# Editing an antibody Fv against a HicB family antitoxin

The target was a bacterial HicB family antitoxin from a type II toxin-antitoxin system: MMKYKGYTAQIEIDEEADILFGKVVDIRDTITFQGDTVEELRQAFYDSVDDYLDWCQELETEMAAKS

The starting Fv was: VH: QVQLVQSGAEVKKPGSSVKVSCKASGGTSRNYIISWVRQAPGQGLEWMGWIITLFGTTNYAQKFQGRVIITADESSNTAYMELNSLKSEDTAVYYCAKDLGRVGSKSNYWIFSPLDIWGQGTMVTVSS VL: DIVLTQTPLSLPVSLGDQASISCRSSQSLLDSFSYSNLHWYLQKPGQSPKLLIYKVSDRYSGVPDRFSGSGSGTDFTLKISRVEAEDLGVYFCSQLDFYLKYTFGAGTKLELK

A model of the two together, with the target as the first chain:
């Protein structure tokens, strides 16, 4: 289980594709990430959470501007 | 606001193929998650697959695996769905729909959400 | 694959009635998503589907507050507090599974008595 900024990820191995696959759990949206190595997977997880948080802020700003 | 405009109705013979287009306009992004969903006359909605348009990454429903090919042309902001070996039960309205979510710039993560914008639909009729 | 079962398949109503539509999943949606990735669409006659409710209970932009969604795990409900003529049509639930595949319920037709 990987953790970052209060988020947790569930990891899965796709042996046929030889790739590591992860999903952020306990979150309102579906966030998935992948990598060829544990290091790449961890960075993809971190990047996905950071982008998700930025996206949530963008949506709040857009909704406020339209009010 | 993004709009999805699909190609016109088609009449096809059994055994042939159809390729339906879906052009995205009015948005600032060139990277969308586009799903294809069909609806036979008087029936419900059936998801066929999605594509990440910038990178060409696809995911297909098991029922259509091997028969459907979903592609995208980044330069024209257009996604395509090709269905091969058509049968009469493939007669349906075919929709494209945009996912509300986001795609990472390096294509190593995806944020999925509901399908918020739908095209007008393309009727495909398969008859002898 | 996850199967979504909607009940009823047809719901006759009078304008002003309260309406309730059920969507049941063959597998729990809770463990993969805190809010479950369960959505509701309305398809009016002759139109494309339109998003109403996403993530169980969040109303999409422009959706009136007479629409509400609830549920968790396997059981989800869409309620309309007072049906108006513009609400008539077919309601679909949908979900996105762990492998990023969408499925839809068979639909519930909301129609006048």
């Amino acid at each position: 289980m990987m953790k970052y900024k209060g988020y947790t990820a569930q990891i899965e191995i796709d042996e046929e594709a030889d790739i590591l696959f992860g999903k952020v759990v306990d979150i309102r949206d579906t966030i998935t990430f992948q990598g060829d190595t544990v290091e790449e997977l961890r960075q993809a997880f971190y990047d996905s959470v950071d982008d998700y948080l930025d996206w949530c802020q963008e949506l709040e700003t857009e909704m406020a501007a339209k009010s | 606001q993004v709009q999805l405009v699909q190609s016109g109705a088609e009449v096809k013979k059994p055994g042939s193929s159809v390729k339906v287009s879906c052009k995205a306009s009015g948005g600032t992004s060139r990277n969308y998650i586009i799903s294809w969903v069909r609806q036979a006359p008087g029936q419900g909605l059936e998801w066929m697959g999605w594509i990440i348009t910038l990178f060409g990454t696809t995911n297909y429903a098991q029922k259509f695996q091997g028969r459907v090919i979903i592609t995208a042309d980044e330069s024209s902001n257009t996604a395509y769905m090709e269905l091969n070996s058509l049968k009469s039960e493939d007669t349906a309205v075919y929709y494209c729909a945009k996912d509300l979510g986001r795609v990472g710039s390096k294509s190593n993560y995806w944020i999925f959400s509901p399908l918020d914008i739908w095209g007008q639909g393309t009727m495909v009729t398969v008859s002898s | 694959d996850i199967v979504l079962t909607q009940t009823p398949l047809s719901l006759p109503v009078s304008l002003g009635d309260q309406a309730s539509i059920s969507c049941r999943s063959s597998q729990s949606l809770l463990d993969s998503f805190s809010y479950s990735n369960l959505h509701w669409y309305l398809q009016k006659p002759g139109q494309s589907p339109k998003l109403l409710i996403y993530k169980v209970s969040d109303r999409y932009s422009g959706v009136p507050d007479r629409f509400s969604g609830s549920g968790s795990g396997t059981d989800f409900t869409l309620k309309i507090s007072r049906v108006e003529a513009e609400d008539l049509g077919v309601y679909f639930c949908s979900q996105l599974d762990f492998y990023l595949k969408y499925t839809f319920g068979a639909g519930t037709k909301l129609e006048l008595k």

Residues are numbered sequentially along each chain, not by an antibody scheme. Heavy-chain CDR-H3 paired its backbone with a target strand at Thr30, Thr32 and Gln34, and laid side chains against an acidic helix bearing Asp47, Asp51 and Glu58. The light chain covered nearby strand residues and the target loop around Arg28 and Asp29.

All structures and binding outcomes here were computed, and none was measured. Each trial was compared with the baseline, the best design up to that point.

## Trial 1: heavy-chain Tyr109→Met + light-chain Leu100→Ile

With heavy-chain Tyr109→Met + light-chain Leu100→Ile, the Fv was predicted to bind more loosely. In CDR-H3, Tyr109 had rested against target Phe33, Asp47, Ser48 and Asp51, hydrogen-bonding to the last. Leu100, in CDR-L3, had only grazed target Thr30 and Thr32. The variant could not be placed reliably, and both edits were dropped without either being singled out.

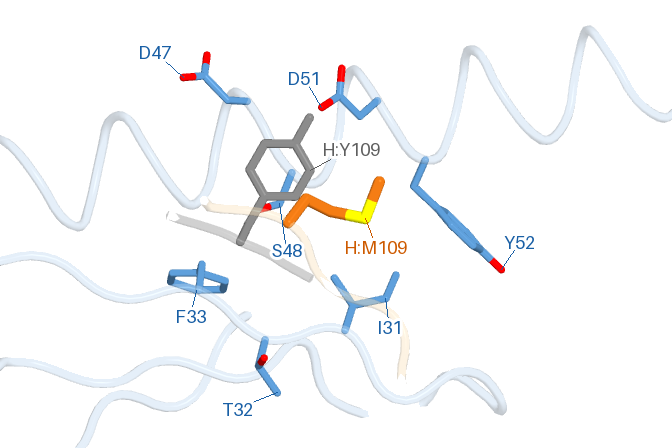
Heavy-chain Tyr109→Met near target Phe33 and Asp51, with the old side chain gray, the new one orange and target residues blue. Only one of the repeated predictions is pictured each time, with dashes for its possible hydrogen bonds; the text goes by what most predictions agree on, which may be fewer bonds.

## Trial 2: heavy-chain Tyr109→Lys

The modelled interaction suffered badly with heavy-chain Tyr109→Lys, and the edit was discarded. Lysine might look suited to target Asp47 and Asp51, but no dependable pose emerged. A flexible, charged chain probably could not replace the ring's packing.

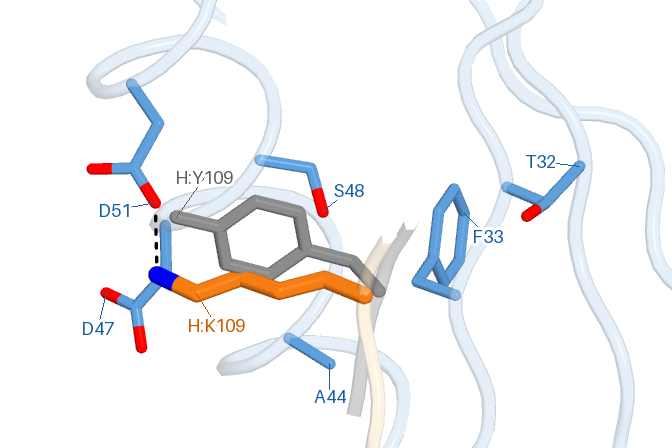
Heavy-chain Tyr109→Lys beside target Phe33, Asp47 and Asp51.

## Trial 3: heavy-chain Tyr109→Arg

Heavy-chain Tyr109→Arg was a setback for predicted binding. Its contacts were uncertain, but the result again suggested that opposite charge alone did not satisfy this acidic patch. Tyrosine stayed.

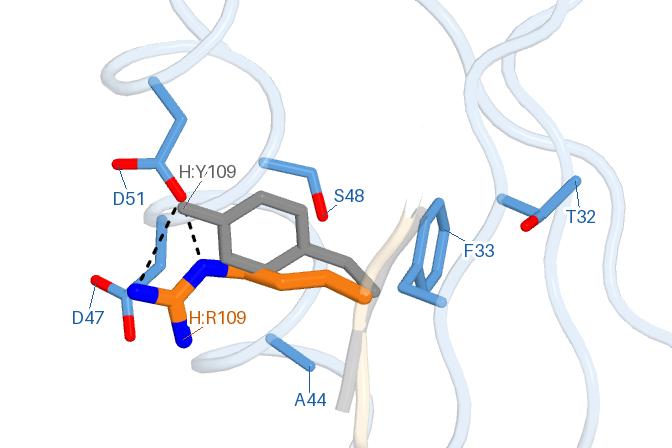
Heavy-chain Tyr109→Arg with target Asp47, Ser48 and Asp51.

## Trial 4: heavy-chain Phe112→His + light-chain Leu100→Ser

Heavy-chain Phe112→His + light-chain Leu100→Ser seemed to leave computed affinity intact. In CDR-H3, histidine kept phenylalanine's backbone hydrogen bond and packing with target Thr30, while the serine added a hydrogen bond to target Thr32. Other hydrogen bonds appeared, but heavy-chain Asn108 lost touch with target Ala44. Neither edit was kept.

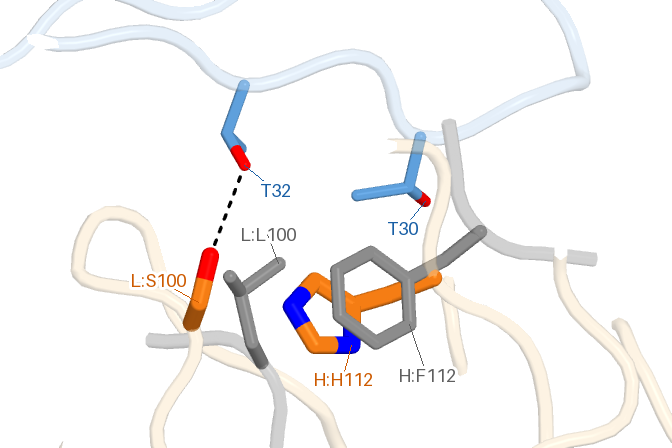
Heavy-chain Phe112→His + light-chain Leu100→Ser with target Thr30 and Thr32.

## Trial 5: heavy-chain Tyr109→His

According to the prediction, heavy-chain Tyr109→His made the Fv no better or worse at holding the target. Histidine reproduced tyrosine's packing and its hydrogen bond to target Asp51, suggesting that a flat aromatic ring with a polar edge suited this spot. The baseline was unchanged.

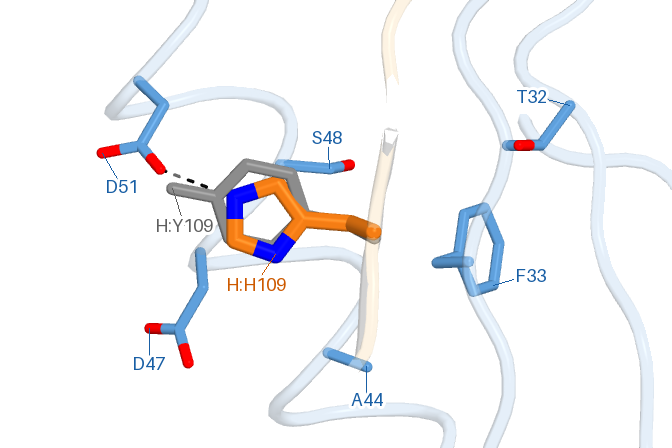
Heavy-chain Tyr109→His near target Phe33, Ser48 and Asp51.

## Trial 6: heavy-chain Gly101→Val + Ile111→Val

The heavy-chain Gly101→Val + Ile111→Val variant was expected to bind more loosely. Within CDR-H3, Gly101 had just brushed target Trp55, whereas Ile111 had nestled among target Ile31, Tyr52 and Trp55. Replacing glycine may have strained the loop, or shortening isoleucine may have underfilled that hydrophobic patch. No trustworthy pose distinguished these possibilities, and the pair was dropped.

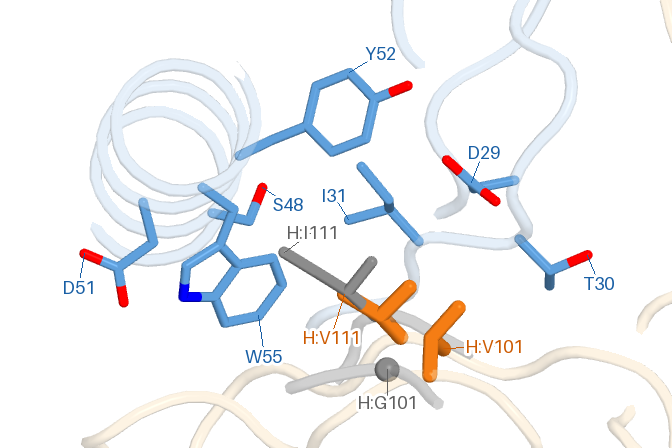
Heavy-chain Gly101→Val + Ile111→Val with target Ile31, Tyr52 and Trp55.

## Trial 7: heavy-chain Tyr109→Val + light-chain Leu96→Val

With heavy-chain Tyr109→Val + light-chain Leu96→Val, the predicted interaction suffered. One edit removed the ring lying against the target helix, and the other shortened a CDR-L3 side chain that had touched target Thr30. Either could have cost packing, but the new arrangement was unresolved. Neither was retained.

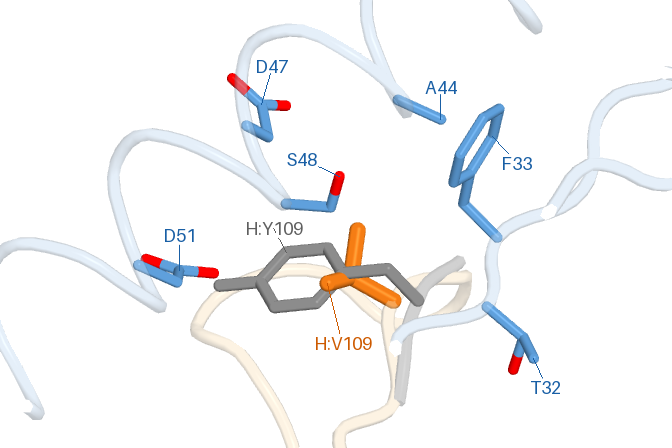
Heavy-chain Tyr109→Val beside target Phe33, Asp47 and Asp51.

## Trial 8: light-chain Leu100→Ser

Introduced alone, light-chain Leu100→Ser was neutral for modelled binding. A glancing contact again became a hydrogen bond to target Thr32. Such a bond may do little more than replace bonds to water, which could explain the lack of benefit. Leucine remained.

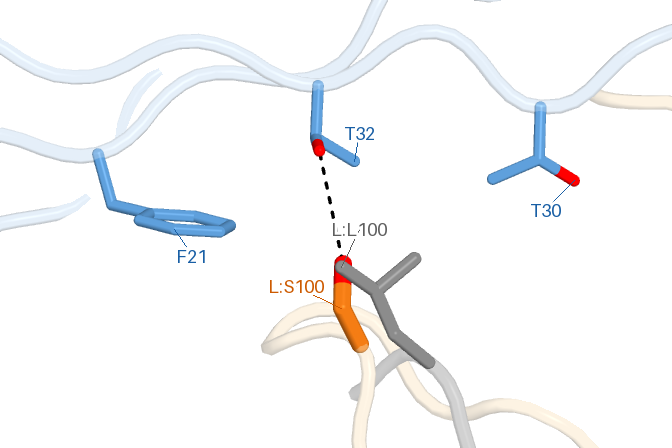
Light-chain Leu100→Ser with target Phe21, Thr30 and Thr32.

## Trial 9: light-chain Lys55→Asn

Light-chain Lys55→Asn appeared to preserve predicted affinity. This CDR-L2 lysine had formed a salt bridge with target Asp29. Asparagine instead hydrogen-bonded to that aspartate and to the backbone of target Arg28, apparently an even exchange. The baseline kept lysine.

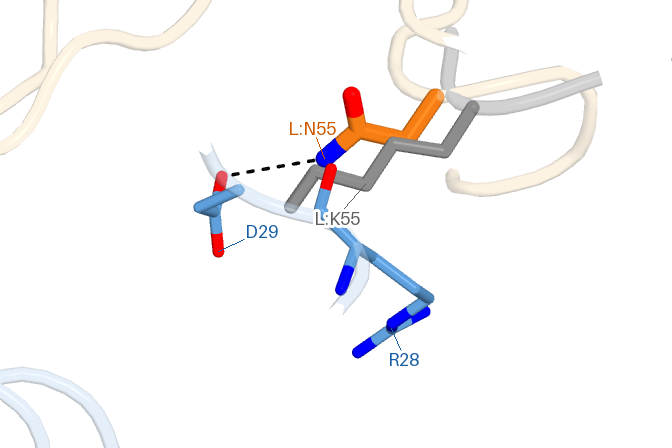
Light-chain Lys55→Asn beside target Arg28 and Asp29.

## Trial 10: heavy-chain Trp110→Tyr

In the prediction, heavy-chain Trp110→Tyr made the Fv better at holding the target. This CDR-H3 position kept its backbone hydrogen bond with target Thr32 but gave up packing against Gln34. Elsewhere, heavy-chain Leu100 reached target Trp55, and light-chain Lys55 gained a backbone hydrogen bond with target Arg28. The smaller ring may have let the interface settle more closely. This variant became the baseline.

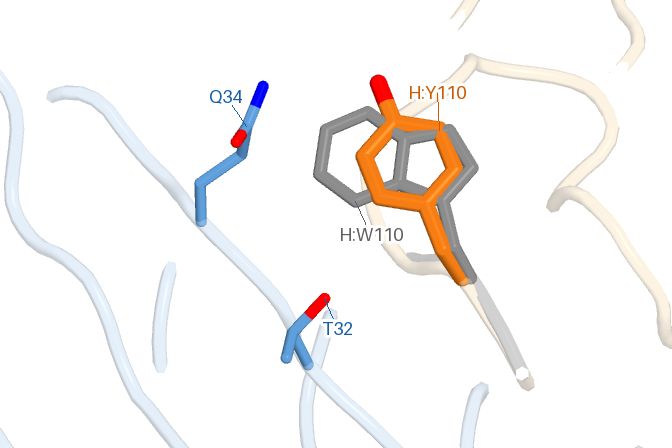
Heavy-chain Trp110→Tyr with target Thr32 and Gln34.

## Trial 11: heavy-chain Tyr109→Leu + light-chain Tyr54→His

With heavy-chain Tyr109→Leu + light-chain Tyr54→His, the Fv was computed to bind far more loosely. Light-chain Tyr54, a framework residue, had made no persistent target contact, and the variant's placement was unreliable. Losing the heavy-chain ring fitted earlier results, although the framework edit could also have contributed. Both were discarded.

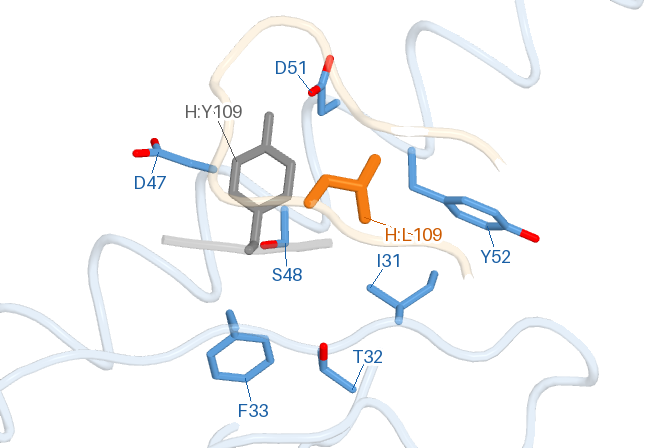
Heavy-chain Tyr109→Leu near target Phe33, Asp51 and Tyr52.

## Trial 12: heavy-chain Phe112→Tyr

The modelled interaction benefited from heavy-chain Phe112→Tyr. Tyrosine retained the backbone bond and packing with target Thr30 and extended its contact to Thr32, its hydroxyl plausibly suiting these polar threonines. Heavy-chain Ser107 also engaged target Ala44 and Asp47, although heavy-chain Ser113 lost its hydrogen bond to target Asp29. The edit joined the baseline.

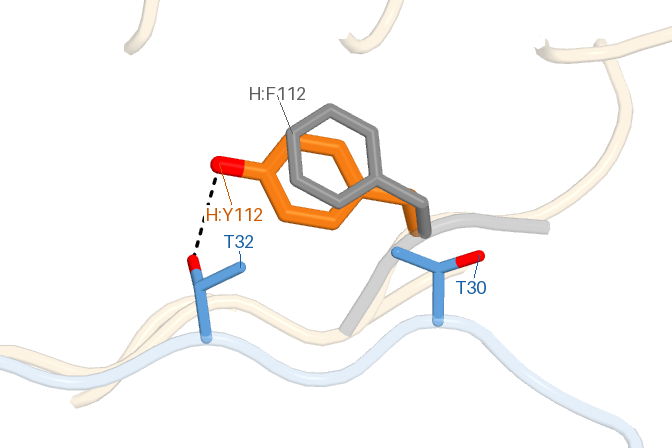
Heavy-chain Phe112→Tyr beside target Thr30 and Thr32.

## Trial 13: light-chain Asp58→Arg

Light-chain Asp58→Arg was a large setback for predicted binding. The CDR-L2 aspartate had formed a salt bridge with target Arg28. Its replacement found no lasting partner, the pose shifted, and heavy-chain Ser107 lost its hold on the helix. Reversing the charge probably removed an anchor and introduced repulsion. Aspartate stayed.

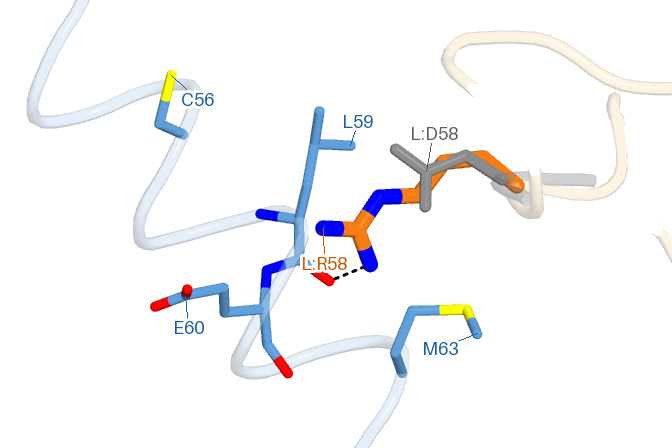
Light-chain Asp58→Arg with target Cys56, Leu59, Glu60 and Met63, the old binder overlaid on the new pose.

## Trial 14: heavy-chain Tyr112→Phe + light-chain Asp58→Asn

Heavy-chain Tyr112→Phe + light-chain Asp58→Asn seemed to diminish computed affinity sharply. Phenylalanine kept the backbone bond to target Thr30 but lost the side-chain packing, while uncharged asparagine gave up the salt bridge to target Arg28. Undoing the earlier gain likely explained part of the loss, and the missing charge may have added to it. Neither edit was kept.

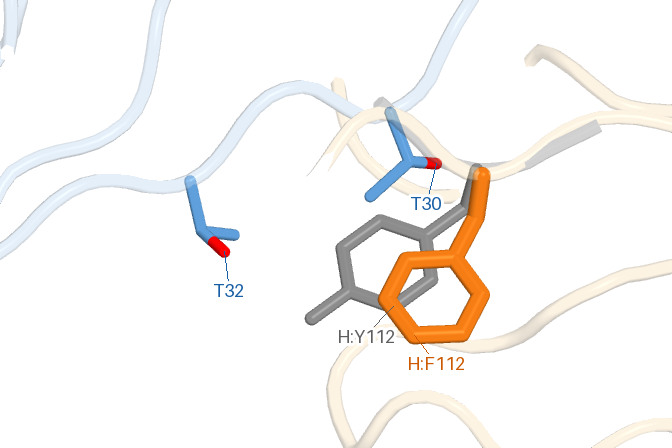
Heavy-chain Tyr112→Phe with target Thr30 and Thr32.

## Trial 15: heavy-chain Asn31→Arg + light-chain Phe98→Tyr

Heavy-chain Asn31→Arg + light-chain Phe98→Tyr was predicted to make the Fv better at holding the target. In CDR-L3, tyrosine turned a faint contact with target Lys23 into a hydrogen bond. Position 31, in CDR-H1, had no consistent contact before or after, though arginine might attract this acidic target from a distance. Neither edit was tested alone, so credit could not be assigned. Both were carried forward.

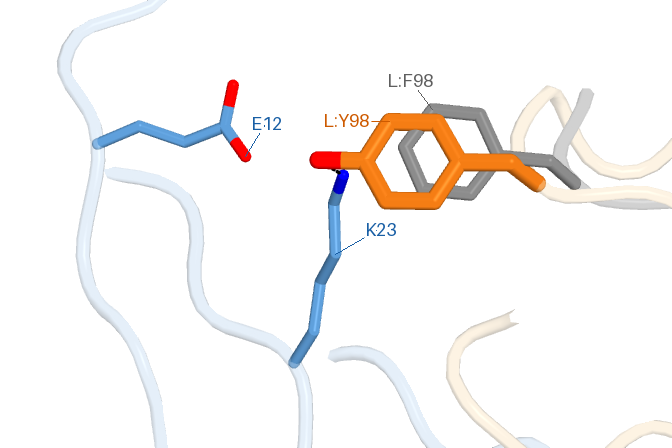
Light-chain Phe98→Tyr near target Glu12 and Lys23.

## The resulting design

The best design combined heavy-chain Asn31→Arg + Trp110→Tyr + Phe112→Tyr with light-chain Phe98→Tyr. Its predicted binding was far better than that of the starting Fv, and its interface was modelled with moderate confidence.

Its sequence was: VH: QVQLVQSGAEVKKPGSSVKVSCKASGGTSRRYIISWVRQAPGQGLEWMGWIITLFGTTNYAQKFQGRVIITADESSNTAYMELNSLKSEDTAVYYCAKDLGRVGSKSNYYIYSPLDIWGQGTMVTVSS VL: DIVLTQTPLSLPVSLGDQASISCRSSQSLLDSFSYSNLHWYLQKPGQSPKLLIYKVSDRYSGVPDRFSGSGSGTDFTLKISRVEAEDLGVYFCSQLDYYLKYTFGAGTKLELK

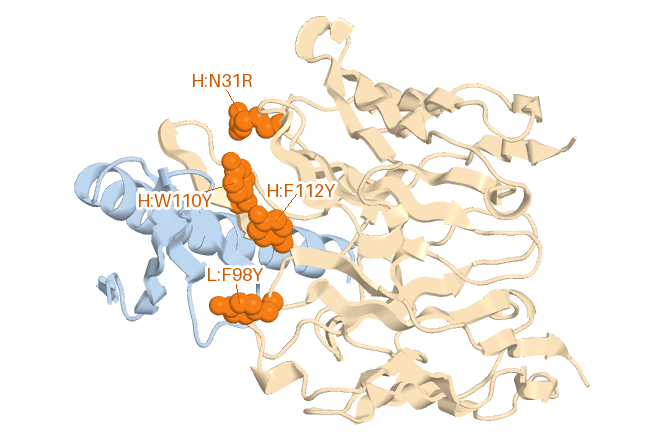
The whole final complex, with the target pale blue, the binder pale orange and side chains that differ from the start as orange spheres.

## What this target wants from a binder

The predictions favored a CDR-H3 whose backbone paired with the target strand through heavy-chain positions 108, 110 and 112, with tyrosine preferred at the latter two. Against the helix, heavy-chain position 109 appeared to need an aromatic ring able to hydrogen-bond to target Asp51, either tyrosine or histidine. Heavy-chain Ile111 occupied the hydrophobic patch, and heavy-chain Arg102, never edited, formed salt bridges with target Asp51 and Glu58.

On the light chain, the predictions favored a negative charge at position 58 facing target Arg28, and accepted lysine or asparagine at 55 beside target Asp29. Light-chain Tyr98 offered a hydroxyl to target Lys23, though its benefit was seen only alongside heavy-chain Arg31.

The modelled results argued against non-aromatic residues at heavy-chain 109, even positively charged ones, against valines together at heavy-chain 101 and 111, and against giving up the negative charge at light-chain 58.